Substitutions in a nanobody modelled against a DUF5678 domain-containing protein

The starting design was a 121-residue nanobody (VHH) that lay with its CDR loops and part of its framework against the N-terminal region of a DUF5678 domain-containing protein from Thermoplasmatales archaeon I-plasma. All structures and binding changes described here were computed, not measured. Residues are numbered sequentially along each chain.

Target: MTMQIPLEVLEDFTEYAKNAEYANSIYQELKGHVGYFVAIAEGRILGYSSDKEELTEKFGNIKGVYIDLITPENLIWIL

Starting nanobody: QVQLQESGGGVVGPGGSLRLACAFSGRKFSDYFAAWFRQTPGEERDFVAAISPSGDKASYGDFVEGRFTITRDNAKNTVNLQMNFLKPEDTADYYCAAFTVDLSGSVYDYWGQGTQVTVSS

Folding the sequences together gives this model.
Amino acid sequence: MTMQIPLEVLEDFTEYAKNAEYANSIYQELKGHVGYFVAIAEGRILGYSSDKEELTEKFGNIKGVYIDLITPENLIWIL
Amino acid sequence: QVQLQESGGGVVGPGGSLRLACAFSGRKFSDYFAAWFRQTPGEERDFVAAISPSGDKASYGDFVEGRFTITRDNAKNTVNLQMNFLKPEDTADYYCAAFTVDLSGSVYDYWGQGTQVTVSS
């Protein structure tokens, strides 16, 4: 059985996944902001804030925008 | 292994409300999108709602028309569906799902067993 997600929703979630993976790939930059929220879209950092609502208000309408708390668990280790 | 367990289904009159809950276990819940689907006999599963891993983005099927709200609590590993202004056509089995989406747009999903919602006069 195939999950039947509307195409525009799947596209938005796919873009979210790409931005989340980008965040993991830039661990060295993000690790200096542990405890802050970050907003990422289209493969770039849009901003940081200690206030999640500030980022959501500014960037939340961007398709596939990834907004999340920067913690060690959310990052891929680069050895 | 991922496990999903729905609860909160039941029988309600038209215009009534129900709150569905889904408990997630087995892996890190905050890595997953969560969703609700519904199915009536003889029909395909219909998309009801989905919510991003962090909870910041939610999307709804057209038939929802503002009546349902999906939420998640990553500290409690739960996802909920608040259903208001219920109509007889909302009668269905409601399924909780958790999924990931890879960079090519492929979906990898896990499903609960479903909970029945019946709206009747």

Binder Phe33 (CDR1), Ala50 (CDR2) and Phe99 (CDR3) surrounded Phe13 on a target helix, while CDR3 residues Val101 and Leu103 followed that helix from Leu10 to Glu21. Framework Phe37, Phe47 and Trp111, together with CDR3, covered the target's N-terminal stretch around Met3. In CDR2, Asp56 and Lys57 formed salt bridges with target Lys52 and Asp12, respectively. The starting design served as the first running best.

Relative to the running best, F33M/S52A/F99L was predicted to strongly disfavor complex formation. Phe33 had rested on target Phe13 and Tyr16, CDR2 Ser52 on Tyr16, and Phe99 on Met3, Ile5 and Phe13. The variant could not be placed reliably on the target. Removing two aromatic rings around Phe13 may have left this hydrophobic patch poorly filled, although the three effects could not be separated.

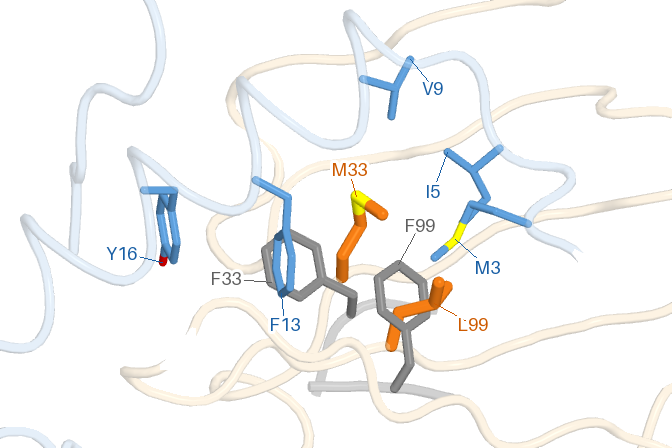
F99L and F33M near target Met3, Ile5, Phe13 and Tyr16, with old side chains in gray, new ones in orange and target residues in blue. Dashes in these pictures mark polar contacts in a single prediction; the text follows the consensus of the predictions, so the two can differ.

With K57I/F99I/L103Q, the binder was expected to bind the target worse, and its position was again uncertain. The substitutions removed the charge paired with target Asp12, the ring at position 99, and the leucine lying along target Ala17, Lys18 and Glu21. Any of these losses could have contributed.

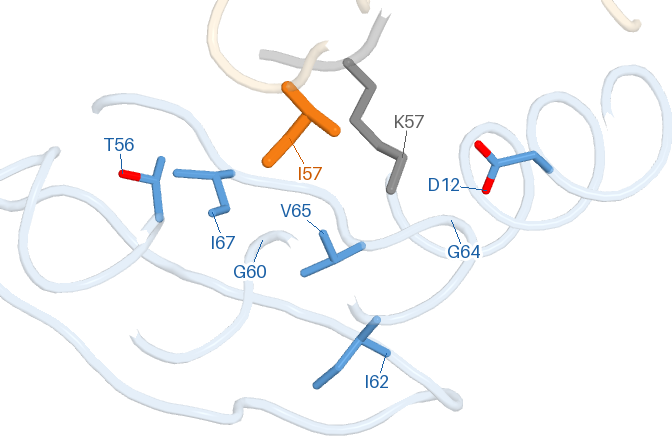
K57I with target Asp12, Val65, Ile67 and nearby residues.

The S59A/F99S variant was predicted to bind far less strongly than the running best and yielded no dependable model of the complex. CDR2 Ser59 had touched target Val9, and alanine was a modest change there. Small, polar serine seemed the likelier problem, since it could hardly span target Met3, Ile5 and Phe13 as Phe99 had.

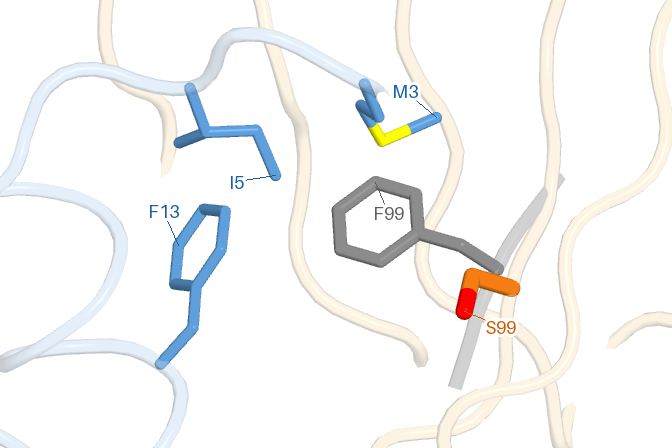
F99S laid onto the earlier design's pose, with target Met3, Ile5 and Phe13.

Compared with the running best, S54G/F99Y/V101I appeared to disfavor the modelled complex. CDR2 Gly54 lost the hydrogen bond from Ser54 to the target Ile67 backbone and only brushed Tyr16. Of the three target residues that Phe99 had covered, Tyr99 retained only Ile5. Ile101 added target Phe13 to its contacts, and binder Asp56 and Lys57 reached Tyr16 and Phe13, respectively, but these gains did not compensate. The added hydroxyl at position 99 may have suited its nonpolar surroundings poorly.

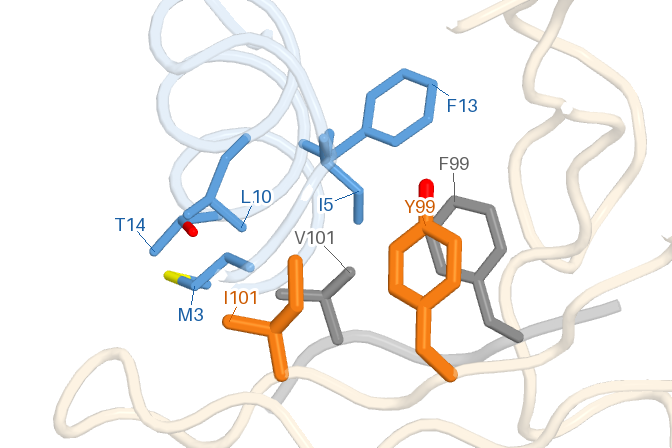
V101I and F99Y with target Met3, Ile5, Leu10, Phe13 and Thr14.

With A97S, the binder was predicted to bind about equally well. Both side chains at this CDR3 position only grazed target Met3, so a hydroxyl presumably had little to gain or disturb. The substitution was not retained.

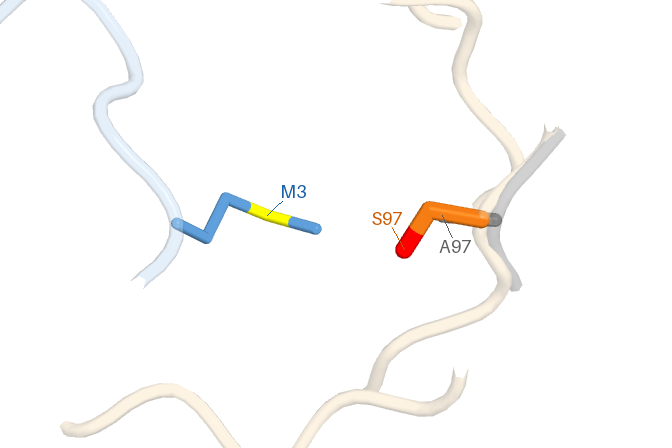
A97S beside target Met3.

The D31R/D56Y/D109P variant was predicted to bind more strongly and became the running best. Tyr56 gave up the salt bridge with target Lys52 and packed against Ile67, a strand residue whose hydrophobic side chain suits an aromatic partner. In CDR1, Arg31 lightly touched target Ile76, where aspartate had made no stable contact. CDR3 Pro109 stayed against target Met3, now without a charge beside that nonpolar side chain. Binder Val101, Val107 and Trp111 gained contacts with target Phe13, Ile5 and Met1, respectively, while Ser52 left Tyr16. Broader hydrophobic packing plausibly explained the gain, but no single substitution could be credited.

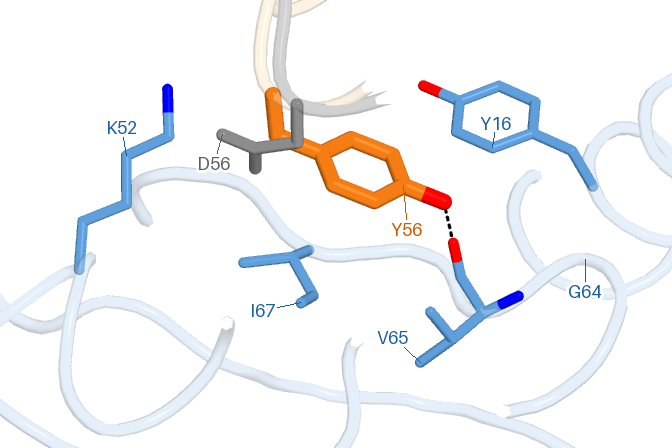
D56Y with target Tyr16, Lys52, Val65 and Ile67.

Against this new running best, K57L/F99W was predicted to strongly disfavor complex formation, and no trustworthy binding arrangement emerged. Leucine could not keep the salt bridge with target Asp12, and tryptophan may have been too bulky for the space among Met3, Ile5 and Phe13. Smaller, larger and more polar replacements for Phe99 had all accompanied predicted losses, though never as lone substitutions.

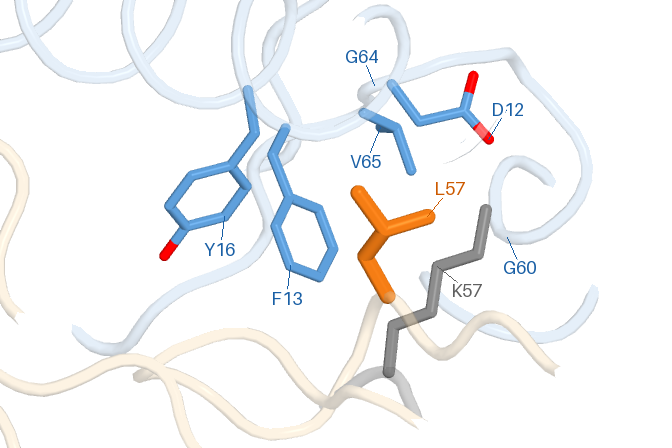
K57L with target Asp12, Phe13, Tyr16 and nearby residues.

With F33L/A50L/V107L, the binder was expected to bind worse. Leu33 kept target Phe13 but exchanged Tyr16 for Trp77, Leu50 remained on Phe13, and Leu107 only skimmed the Met3 and Ile5 that valine had packed against. The nanobody shifted, and despite some new contacts, binder Pro53 left target Tyr16 while Ser54 and Tyr56 both lost Ile67. The larger side chains at positions 50 and 107 may have displaced it from its seat.

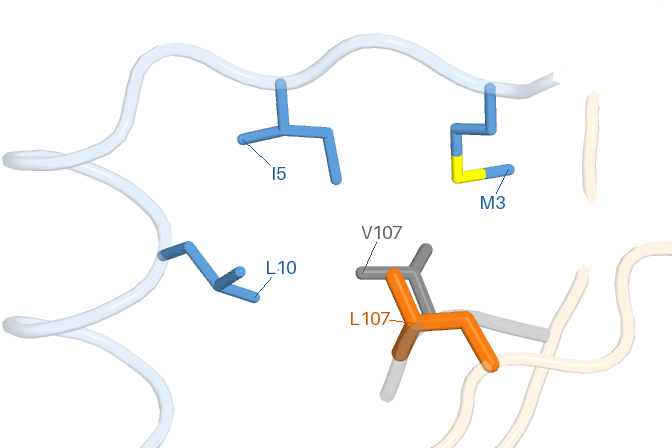
V107L with target Met3, Ile5 and Leu10.

The R31A/F33V variant was also predicted to bind less strongly than the running best. Ala31 lost the faint contact with target Ile76, and Val33 reached Phe13 but not Tyr16. Binder Phe99 also let go of target Phe13, and Trp111 of Met1. Valine was probably too short to bridge the two target rings, loosening the packing around it.

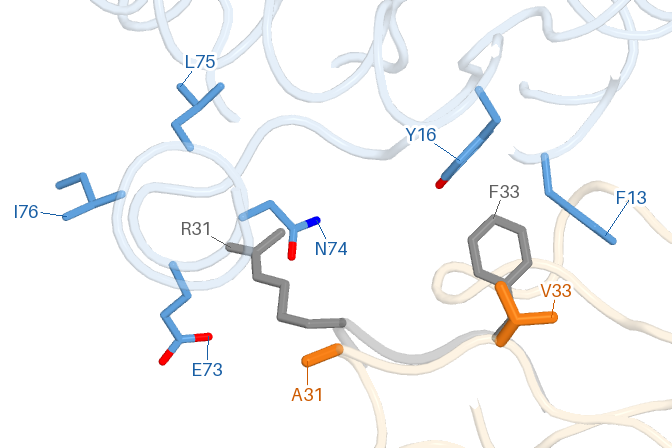
F33V and R31A with target Phe13, Tyr16 and Ile76.

Relative to the running best, K28G seemed to leave predicted complex formation unaffected and was not kept. CDR1 Lys28, originally hydrogen-bonded to the target Glu73 backbone, by now only grazed Trp77. Glycine made no lasting contact, suggesting that this peripheral side chain contributed little.

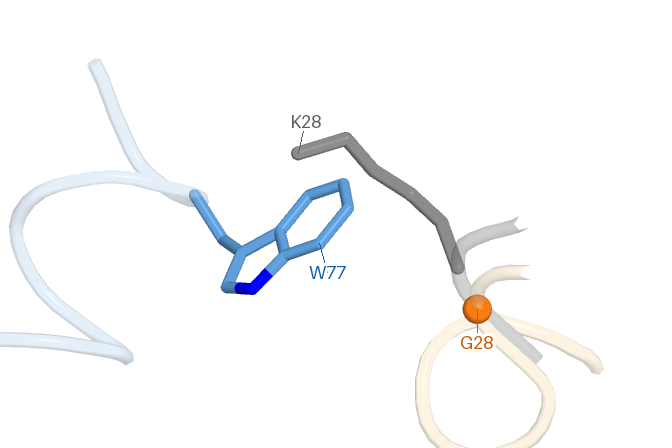
K28G near target Trp77.

With L103F/V107S, predicted binding was worse. Leu103 had packed on target Ala17 and Lys18, whereas Phe103 merely brushed Thr14 and Glu21. Ser107 lost target Ile5 and kept only a slight touch on Met3. Although binder Ser52 regained target Tyr16, CDR3 had loosened at two points, perhaps because a rigid ring fitted the helix surface poorly and serine offered too little nonpolar area.

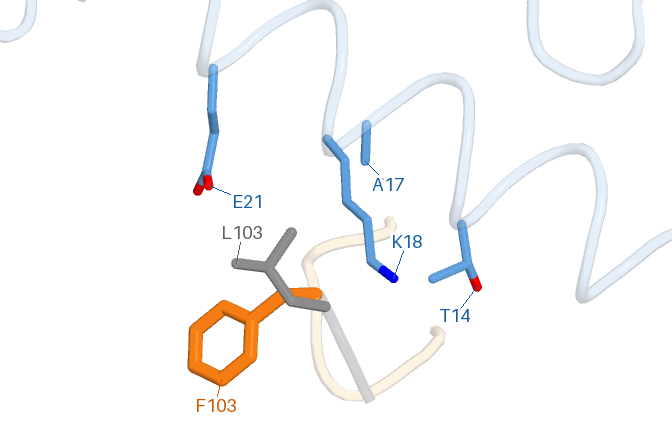
L103F with target Thr14, Ala17, Lys18 and Glu21.

The F33Y variant was predicted to bind less strongly than the running best. Tyr33 kept both target Phe13 and Tyr16 and added a hydrogen bond to the Phe13 backbone, while a distant hydrogen bond between framework Glu44 and target Gln4 disappeared. The local contacts did not explain the decline. One possibility was that burying the hydroxyl cost more than its hydrogen bond returned.

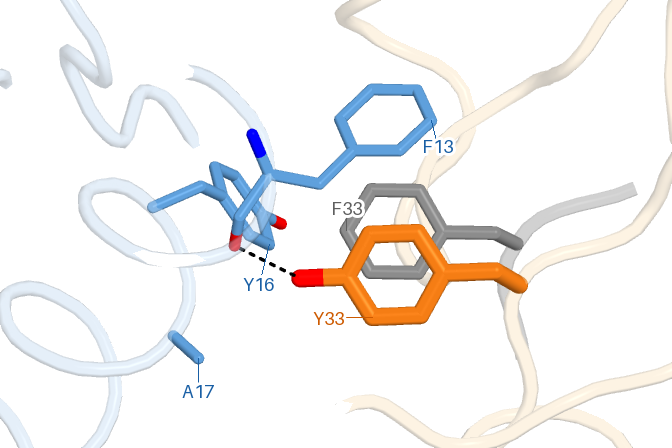
F33Y with target Phe13, Tyr16 and Ala17.

Compared with the running best, R31F/D102E/G105S was predicted to greatly disfavor complex formation. Phe31 packed on target Trp77, but CDR3 positions 102 and 105 lost their light contacts with the helix at Thr14 and, for 105, Leu10. Binder Val107 left target Ile5, while Ser52 gained target Tyr16 and Tyr56 gained target Phe37 and Asp68. These changes hardly accounted for so large a drop, although replacing Gly105 might have strained the loop.

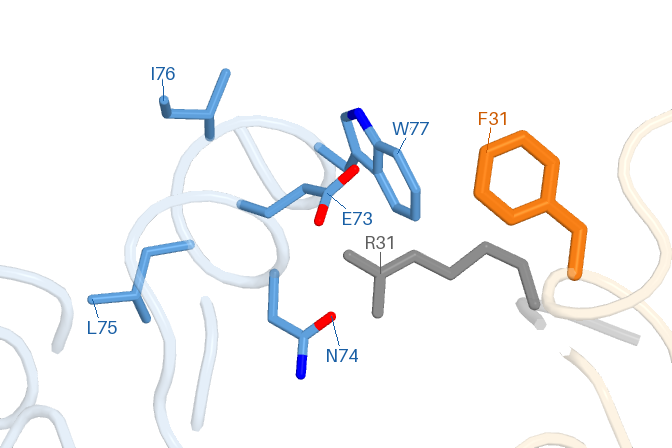
R31F with target Ile76, Trp77 and their neighbors.

With S52N/V107P, the binder was predicted to bind better, and this variant became the running best. Asn52 reached target Tyr16, which serine had no longer contacted steadily. Pro107 kept target Met3 and traded Ile5 for Leu10. The binder's Ser54 backbone gained a hydrogen bond to target Lys52, while Val101 left Phe13. Proline may have supplied a compact nonpolar surface and steadied CDR3, but its effect was not separated from that of Asn52.

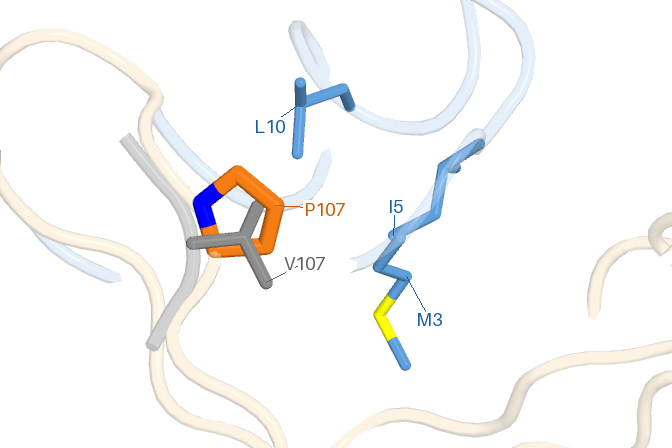
V107P with target Met3, Ile5 and Leu10.

The S54G variant was predicted to bind more strongly than the running best and replaced it. Gly54 preserved the backbone hydrogen bond to target Lys52, which needed no side chain. Binder Tyr56 gained a hydrogen bond to the target Ile67 backbone, although Asn52 lost Tyr16. Glycine may have let CDR2 settle closer to the target strand. The same substitution had appeared in a weaker variant earlier, but alongside F99Y and V101I and before Tyr56 was present.

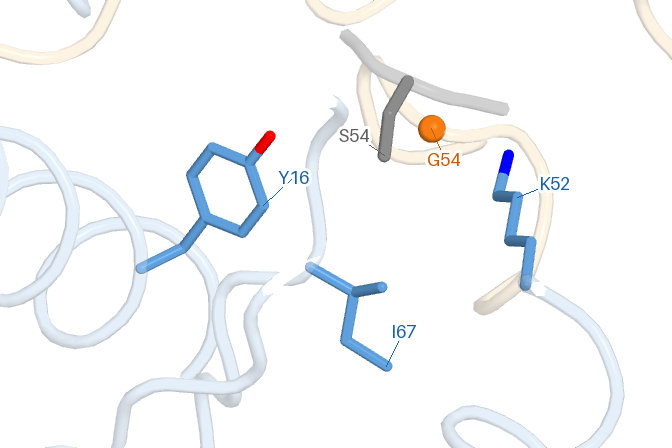
S54G with target Tyr16, Lys52 and Ile67.

Relative to the running best, K57S seemed to leave the modelled binding unchanged and was not adopted. The salt bridge with target Asp12 gave way to a marginal contact, apparently at little cost. Loss of that charge pair alone was therefore an unlikely explanation for the earlier K57I and K57L variants, both of which had also replaced Phe99.

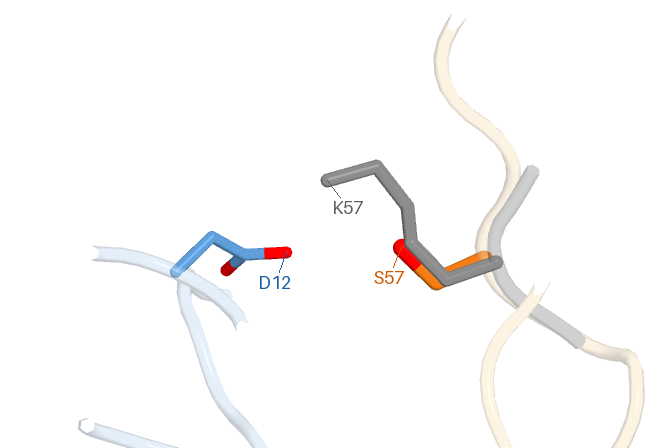
K57S beside target Asp12.

The best design overall carried D31R/S52N/S54G/D56Y/V107P/D109P. It was predicted to bind far better than the starting design, with a confidently modelled interface.

Final nanobody: QVQLQESGGGVVGPGGSLRLACAFSGRKFSRYFAAWFRQTPGEERDFVAAINPGGYKASYGDFVEGRFTITRDNAKNTVNLQMNFLKPEDTADYYCAAFTVDLSGSPYPYWGQGTQVTVSS

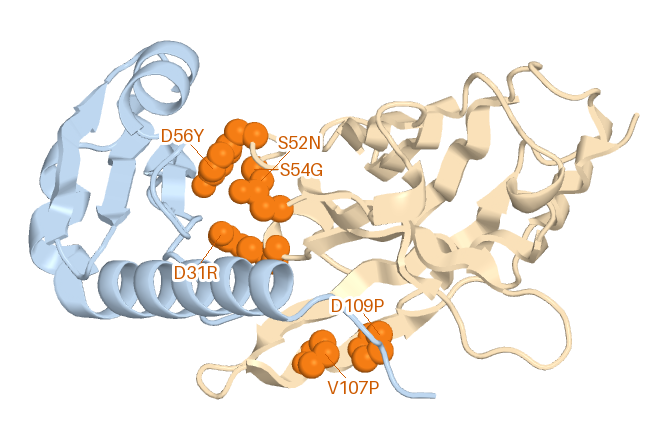
The final complex, with the target in pale blue, the binder in pale orange and side chains that differ from the start as orange spheres.

Overall, the predictions favored close hydrophobic coverage of the target's N-terminal stretch and adjoining helix. The core was binder Phe33, bridging target Phe13 and Tyr16, and Phe99, spanning Met3, Ile5 and Phe13, with small Ala50 alongside. Phenylalanine was preferred to tyrosine at position 33 in a direct comparison, whereas the case for Phe99 rested on combined substitutions. The best design kept aliphatic Val101 and Leu103 along the helix and placed compact prolines at 107 and 109 against target Met3, supported by framework Phe37 and Trp111. In CDR2, the predictions favored Gly54 together with Tyr56, which packed on target Thr56 and Ile67 and hydrogen-bonded to the backbone of Val65 and Ile67.

Neither starting salt bridge appeared essential, and binder positions 28, 57 and 97 each tolerated a small replacement. The predictions argued against replacing either core phenylalanine and, less directly, against added bulk at 50 or 103, leucine or serine at 107, and changing Asp102 and Gly105 together with Arg31.